# Mutations at the interface between a nanobody and a DUF3368 protein

The target is a bacterial DUF3368 domain-containing protein.

Target sequence: MKVISNTGPIIGLAKIDKLSLLKELAEEVLIPPLVYRELLGKYGWESSRIDLAVNNFIKVTELSEISNEIKQVISTLDDGEKQVISLGSVTSGEFILLLDDKAGRNAAKKLGLATTGLVGVLILAKEKGLINEVSSLLEELRIQGYWLGDSLIKIAKNLAGET

Starting nanobody, numbered sequentially along the chain: QVQLQESGGGLVQAGGSLRLSCAASGTLDNVNRMGWYRQAPGKERELVASISRVGVTNYADSVKGRFTISRDNAKNTVYLQMNSLKPEDTAVYYCAVIEYLDDIVPRTIHYWGQGTQVTVSS

Predicted complex (target, then binder):
């Protein structure tokens, strides 16, 4: 299965030093050119972890032409989300889009494209035995300034069997 | 619950063609993909092709240019036109409906048909 990621989930995983989970869970990890440019523009201690991942297992992938129907559905999204969904719409084989924003997820759903978020990656990683506890990583994300709502955390702990 | 009825499998010589069809019934979300997976003996089930309600297609690299997926939304029926068949295409072909759960942690559900055998002789 391929993972096609937006900027936010990459930064979040870098902040908790868990970018390697994408390598373990996916055959390929793809980002479109604008997501790459956004990652290059970030300052922080996590930038070296992002740079290592992009030089190792994250592939910057050029966009292809998309239909007018797809263009219309994504027309109001920010440019990064447009590129993630555009790349997903032309990607062959099994894939999932890694998107945390509701507008991007709703557009992908209308196009019938599978989506997950950063929290979903952590839950899957626990199910695969790659991590022991989702709750501690969620707490670390909040400490690192990654916004997570209380209701999302409660649902995630329940899905992970940690309540 | 989603119920899937497959048809169109069989035996064909290499280079030949088959057309698979699958009708879905029961409670079906308006936002879904329909498609085909296949499983050869001793191998894991793999995606062949899928199509959304708005016509967004996805093909495995191994079938691009040879297979064409289509759907009739009014009949909730998906079709797979398989051309230029090879012995490597021999497998049980499973119809699938893929639904997306709309929750805080997004997940997908796959519904499966019983499968139809496709055998391509050399």
């Amino acid at each position: 299965m391929k993972v096609i990621s937006n900027t936010g989930p990459i930064i979040g995983l870098a902040k908790i030093d868990k970018l390697s989970l994408l390598k373990e869970l996916a055959e390929e990890v793809l980002i479109p050119p604008l997501v790459y440019r956004e990652l290059l523009g970030k300052y922080g201690w996590e930038s070296s972890r992002i740079d290592l991942a992009v030089n190792n297992f994250i592939k910057v992938t050029e966009l292809s032409e998309i239909s007018n129907e797809i263009k219309q559905v994504i027309s109001t999204l920010d440019d990064g989300e447009k590129q993630v969904i555009s790349l997903g719409s032309v990607t062959s084989g099994e894939f999932i889009l890694l998107l945390d924003d509701k507008a991007g997820r709703n557009a992908a759903k209308k196009l019938g494209l599978a989506t997950t978020g950063l929290v979903g990656v952590l839950i899957l990683a626990k199910e695969k035995g790659l991590i022991n506890e989702v709750s501690s990583l969620l707490e670390e994300l909040r400490i690192q300034g990654y916004w997570l709502g209380d209701s999302l955390i409660k649902i995630a702990k329940n899905l992970a069997g940690e309540t | 619950q989603v119920q899937l009825q497959e048809s169109g499998g069989g035996l064909v010589q290499a280079g030949g063609s088959l057309r698979l069809s699958c009708a879905a019934s029961g409670t079906l979300d308006n936002v879904n993909r329909m498609g085909w997976y296949r499983q050869a003996p001793g191998k894991e089930r793999e995606l062949v092709a899928s199509i959304s309600r708005v016509g967004v297609t996805n093909y495995a690299d191994s079938v691009k240019g040879r297979f064409t997926i289509s759907r009739d939304n009014a009949k909730n029926t998906v079709y797979l036109q398989m051309n230029s068949l090879k012995p490597e295409d021999t497998a049980v072909y499973y119809c699938a409906v893929i639904e997306y759960l709309d929750d805080i942690v997004p997940r997908t559900i796959h519904y499966w048909g019983q499968g139809t055998q496709v055998t391509v002789s050399s």

All structures and binding effects described here are computational predictions, not measurements.

## CDR3 and the edges of CDR1 and CDR2

The first mutant combines R53K, D102Q and D103G. In the starting nanobody, Arg53 of CDR2 has no lasting contact with the target, while in CDR3 Asp102 forms a salt bridge with target Lys109 and Asp103 grazes target Arg105. Together the mutations are predicted to stabilize the complex, and the mutant becomes the current lead. Gln102 now rests against target Lys109, Gly103 still grazes target Arg105, and Lys53 finds no partner. The salt bridge thus appears dispensable. Glycine may help the loop settle, but this comparison cannot separate the mutations.

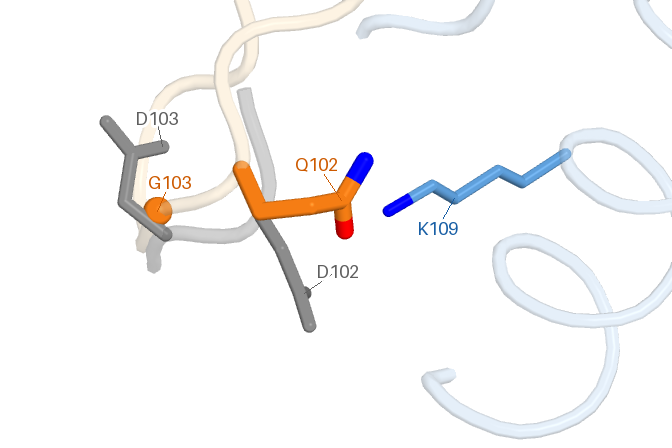
D102Q and D103G beside target Lys109, with old side chains in gray, new ones in orange and target residues in blue. The close-ups each come from a single predicted structure, whose polar contacts are dashed; a bond that most other predictions lack is treated as absent in the text.

N32S replaces a CDR1 asparagine that has no persistent target contact. Predicted binding is stronger, and the mutation is kept. Ser32 only brushes target Gly112, but binder Ile104 gains packing against target Val119 and Leu159, so the benefit may come indirectly from better seating of CDR3.

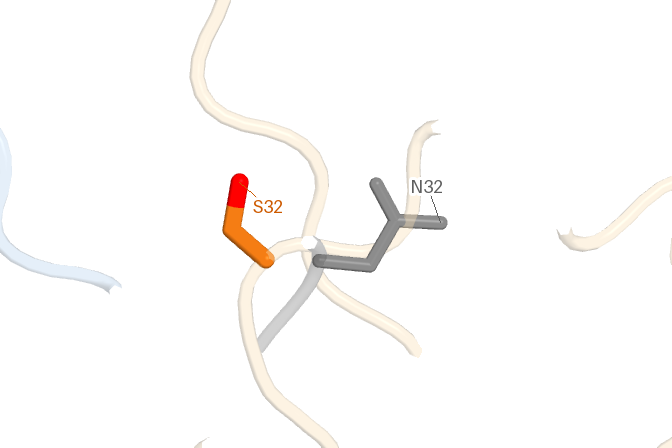
N32S, with no target residue near enough to be drawn.

The next mutant carries R33H, V54L and N58A. Binder Arg33 lies against target Gly112 and hydrogen-bonds to its backbone, Val54 contacts target Leu111, and Asn58 contacts target Ser92 while bonding to the backbone of target Gly93. The combination is predicted to destabilize the complex and is dropped. The nanobody shifts: His33 bonds to the target Gly93 backbone, Leu54 meets target Ser89 and Leu111, and Ala58 scarcely reaches target Ser92. Binder Tyr37 and Ser52 lose their hydrogen bonds to target Glu94 and the Leu111 backbone, respectively. These losses probably outweigh the new packing made by binder Val56 and Ile98.

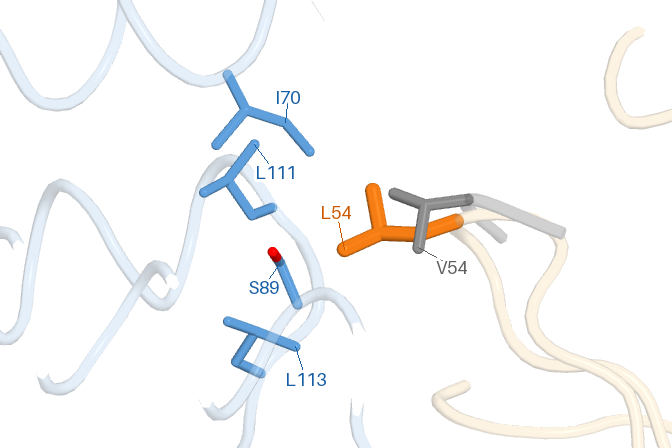
V54L near target Ile70, Ser89, Leu111 and Leu113, with the old binder laid onto the new pose.

D29E lengthens an acidic CDR1 side chain that does not steadily engage the target. Predicted binding strengthens, making this mutant the current lead. Glu29 is equally unengaged, so the contacts do not explain the gain.

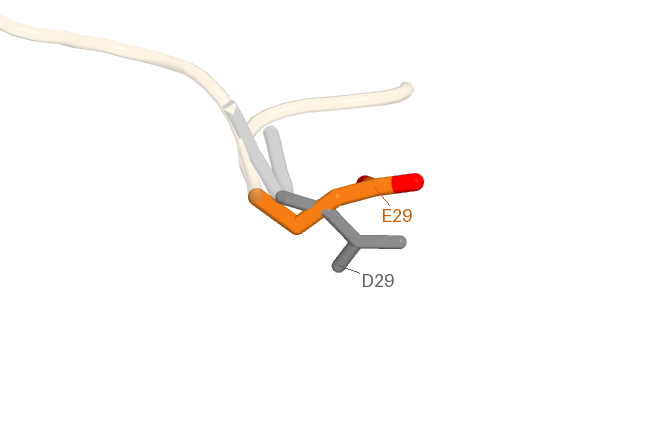
D29E, with no target residue close enough to show.

## CDR3 contacts and CDR2 position 53

Y100L and R107K alter CDR3, where Tyr100 lies across target Gly112, Leu113 and Ala114, and Arg107 forms a salt bridge with target Glu127. Predicted binding is weaker, and the current lead stands. Leu100 reaches only target Ala114, and Lys107 fails to keep the salt bridge despite its charge. CDR3 gains hydrogen bonds to target Thr115 and Thr116, but binder Arg33 and Tyr37 lose theirs. The missing aromatic ring, the missing guanidinium group or both could be responsible.

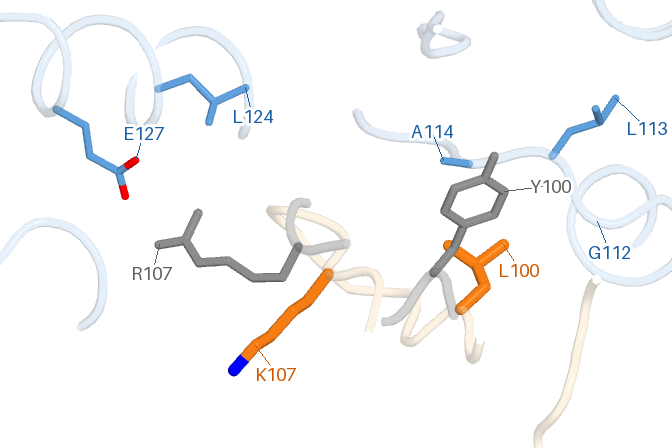
Y100L and R107K with target Gly112, Leu113, Ala114, Leu124 and Glu127.

Y100P and R107Y replace the same tyrosine on the target's 112–114 loop and the same partner of target Glu127. This pair is predicted to destabilize the complex severely and is rejected. The mutant cannot be placed reliably on the target, so its contacts are unknown. Proline may distort CDR3 as well as removing the ring, and tyrosine cannot supply arginine's positive charge.

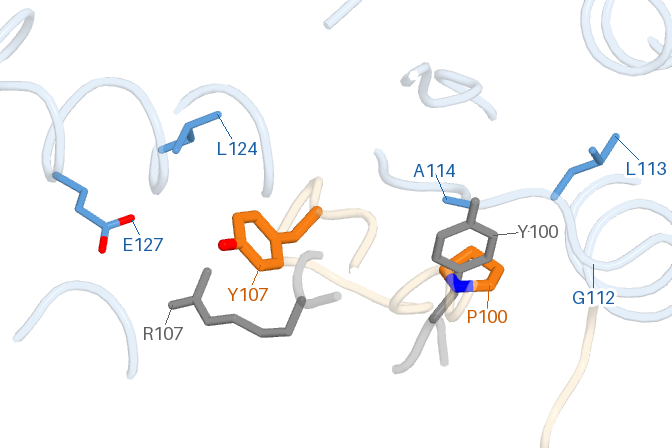
Y100P and R107Y with target Gly112, Leu113, Ala114, Leu124 and Glu127.

K53R restores the starting residue in place of a lysine with no regular target partner. Predicted binding is essentially unchanged, and the current lead keeps Lys53. Arg53 also stays unengaged. This suggests that the first mutant owed its gain to D102Q, D103G or both.

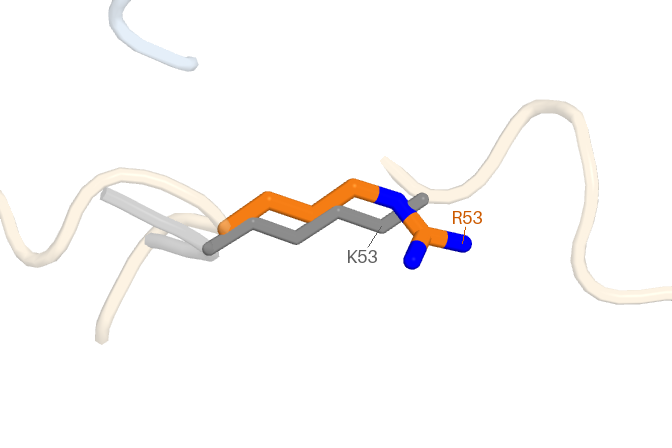
K53R, with no target residue near enough to appear.

V105W enlarges a CDR3 valine that sits against Ile123 and Leu124 on a target helix. The mutation is predicted to destabilize the complex and is not retained. Trp105 keeps target Ile123 but trades Leu124 for Leu159, and the salt bridge from binder Arg107 to target Glu127 disappears. The bulky indole, though hydrophobic, probably disturbs the fit of the neighboring loop residues.

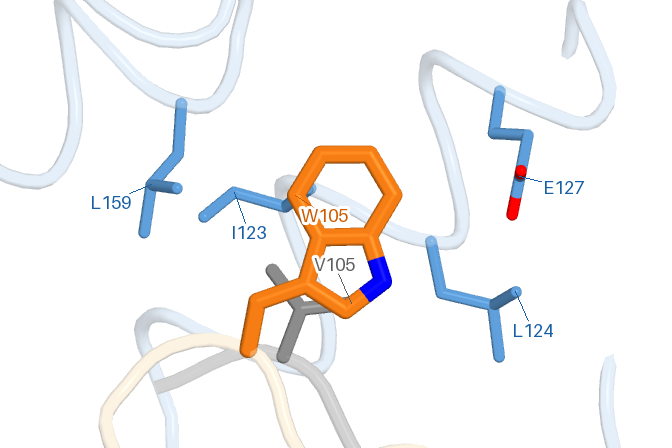
V105W among target Ile123, Leu124, Glu127 and Leu159.

Y100D changes only the tyrosine that covers target Gly112, Leu113 and Ala114. Predicted binding is much weaker, so the tyrosine stays. Asp100 contacts just target Ala114, and binder Arg107 again loses its salt bridge. A short, charged side chain seems a poor substitute for a broad ring, since it covers less of the loop and is costly to shield from water.

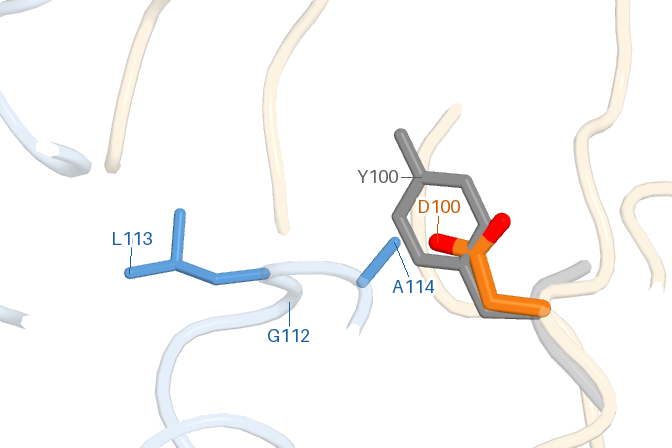
Y100D facing target Gly112, Leu113 and Ala114.

## The target backbone at Leu111 and Gly112

S52T adds a methyl group to the CDR2 serine that hydrogen-bonds to the backbone of target Leu111. Small as it is, the mutation is predicted to destabilize the complex greatly, and it is discarded. Thr52 presses against target Leu111 and Gly112 without making the bond, and binder Arg33 loses its packing on Gly112. The branched side chain probably leaves the hydroxyl badly oriented in a tight space. A new hydrogen bond from the binder's Ile104 backbone to target Thr116 does not compensate.

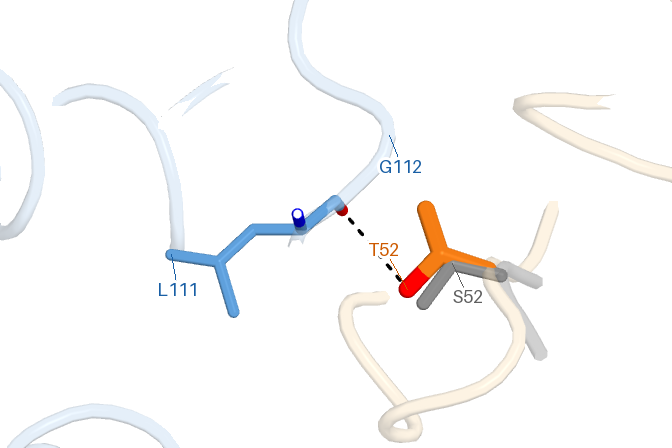
S52T next to target Leu111 and Gly112.

R33K and V54F replace the arginine bonded to the target Gly112 backbone and the valine resting on target Leu111. Predicted binding is far weaker, and neither mutation is carried forward. Phe54 spreads over target Ile70, Ser89, Leu111 and Leu113, but the nanobody shifts and Lys33 bonds to the target Gly93 backbone instead. Although binder Ser32 picks up a bond to target Gly112, binder Tyr37 and Ser52 lose their hydrogen bonds. As in the mutant containing R33H and V54L, wider hydrophobic contact apparently fails to make up for the disrupted polar contacts.

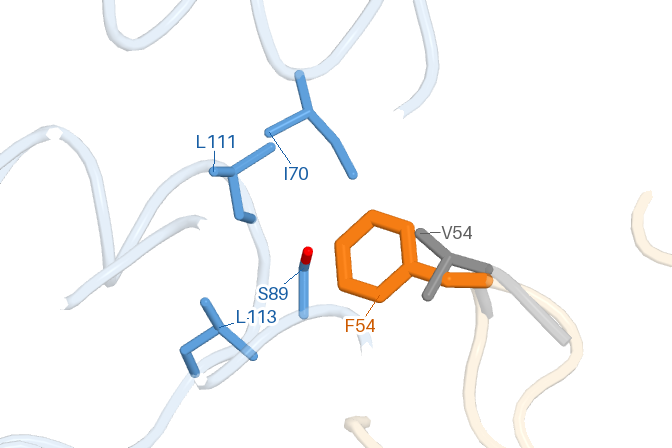
V54F near target Ile70, Ser89, Leu111 and Leu113, with the old binder superposed on the new pose.

Another mutant joins S52D, Y100K and R107P. The original residues supply, respectively, the bond to the target Leu111 backbone, the cover over the target's 112–114 loop and the salt bridge to target Glu127. A large destabilization is predicted, leaving the current lead in place. No dependable binding geometry emerges. Removing these interactions together plausibly explains the result, though the share of each mutation is unknown.

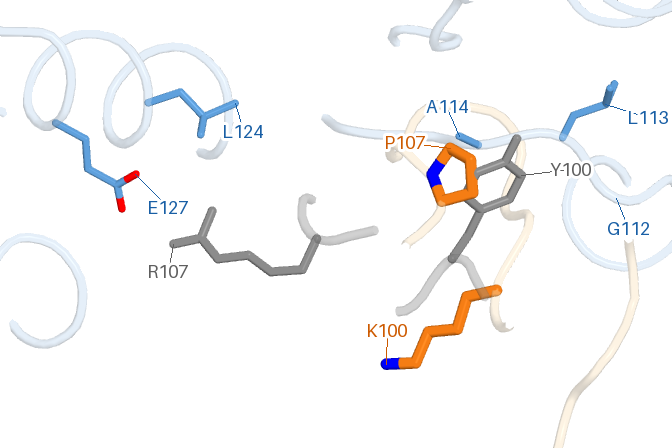
Y100K and R107P laid onto the earlier design's pose, with target Gly112, Leu113, Ala114, Leu124 and Glu127.

R33K alone isolates the arginine that both contacts target Gly112 and bonds to its backbone. Predicted binding weakens sharply, and Arg33 is retained. Lys33 only skims Gly112, while binder Tyr100 loses target Gly112 and Leu113, and binder Val56 loses target Ser89. Positive charge is apparently insufficient: the flat guanidinium group may both provide the hydrogen bond and support nearby packing. This mutation could therefore account for the earlier large loss without any contribution from V54F.

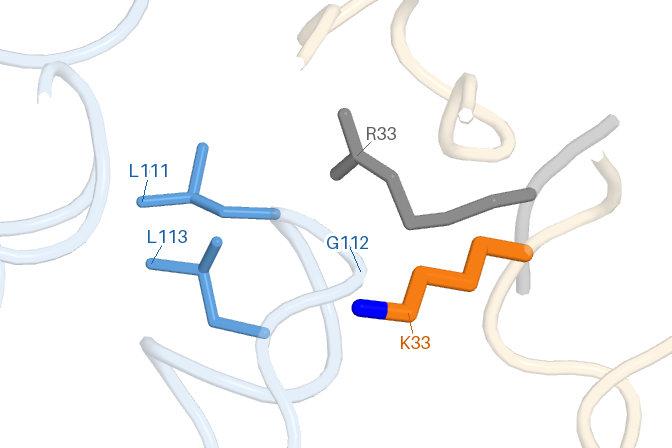
R33K beside target Leu111, Gly112 and Leu113.

## The CDR3 flanks and the hydrophobic contacts

E99I and H110Y change residues at either end of CDR3, neither in sustained contact with the target. The pair is predicted to stabilize the complex, and the mutant becomes the current lead. Ile99 remains unengaged, and Tyr110 makes only glancing contact with target Glu94. The contacts explain little here, although the new residues might support the conformation of CDR3.

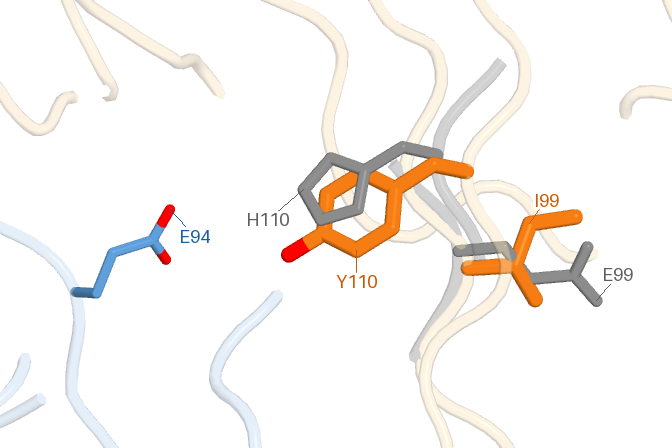
H110Y and E99I with target Glu94.

V54A and P106L replace the valine on target Leu111 and a CDR3 proline nestled against target Ile96, Thr116 and Leu124. Predicted binding stays about the same, and the mutant is not adopted. Ala54 still reaches target Leu111, while Leu106 contacts target Ile96 and Ala114. Binder Tyr59 gains a hydrogen bond to the target backbone at Gly93, as does binder Gln102 at Leu113 and Thr115. These gains may offset the packing lost at target Ser92 and Leu124.

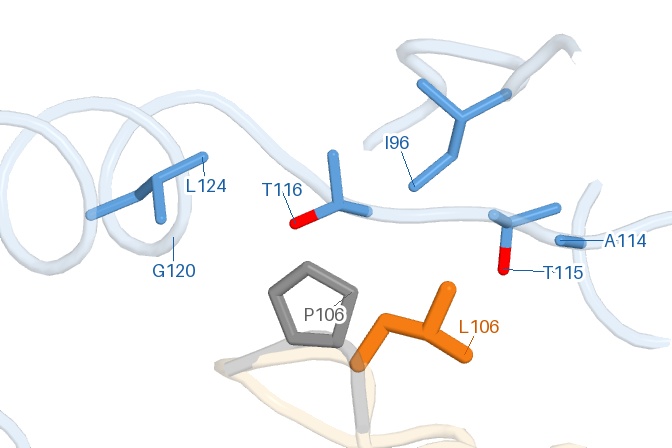
P106L among target Ile96, Ala114, Thr115, Thr116, Gly120 and Leu124.

## The interface as a whole

The best design carries D29E, N32S, R53K, E99I, D102Q, D103G and H110Y. Its interface is modelled with confidence, and its predicted binding is much stronger than that of the starting nanobody.

Final sequence: QVQLQESGGGLVQAGGSLRLSCAASGTLENVSRMGWYRQAPGKERELVASISKVGVTNYADSVKGRFTISRDNAKNTVYLQMNSLKPEDTAVYYCAVIIYLQGIVPRTIYYWGQGTQVTVSS

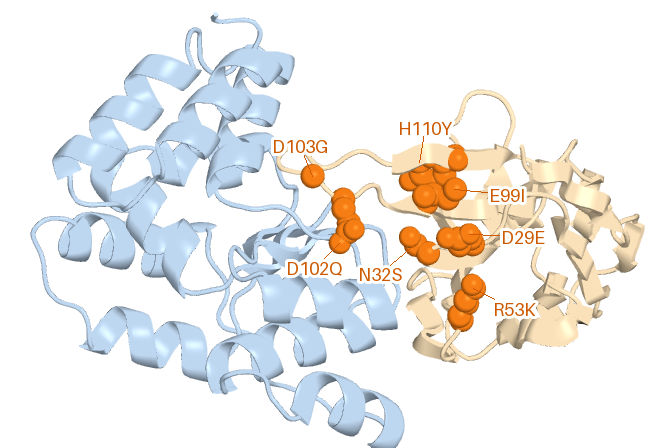
The final complex, with the target in pale blue, the binder in pale orange and side chains that differ from the start as orange spheres.

The predictions favor a binder that fits closely around target residues 111–114, using arginine at position 33 and a small serine at 52 to bond to the backbone, and tyrosine at 100 to cover the loop. Single mutations at each of these positions greatly weaken predicted binding, even the conservative R33K and S52T. Alongside them, binder Tyr37, Asn58 and Asp61 offer polar groups to the target's 92–94 loop.

In CDR3, the favored design sets hydrophobic Ile104, Val105 and Pro106 against a surface that includes target Val119, Ile123, Leu124 and Leu159, and pairs binder Arg107 with target Glu127. Position 53 accepts lysine or arginine, and alanine at 54 is tolerated together with leucine at 106. The predictions argue against tryptophan at 105 and against combinations that pull the nanobody off its hydrogen bonds, although larger residues at 54 and replacements at 107 are never tested alone. They favor keeping the central contacts intact and varying the lightly engaged CDR1 and CDR3 positions around them.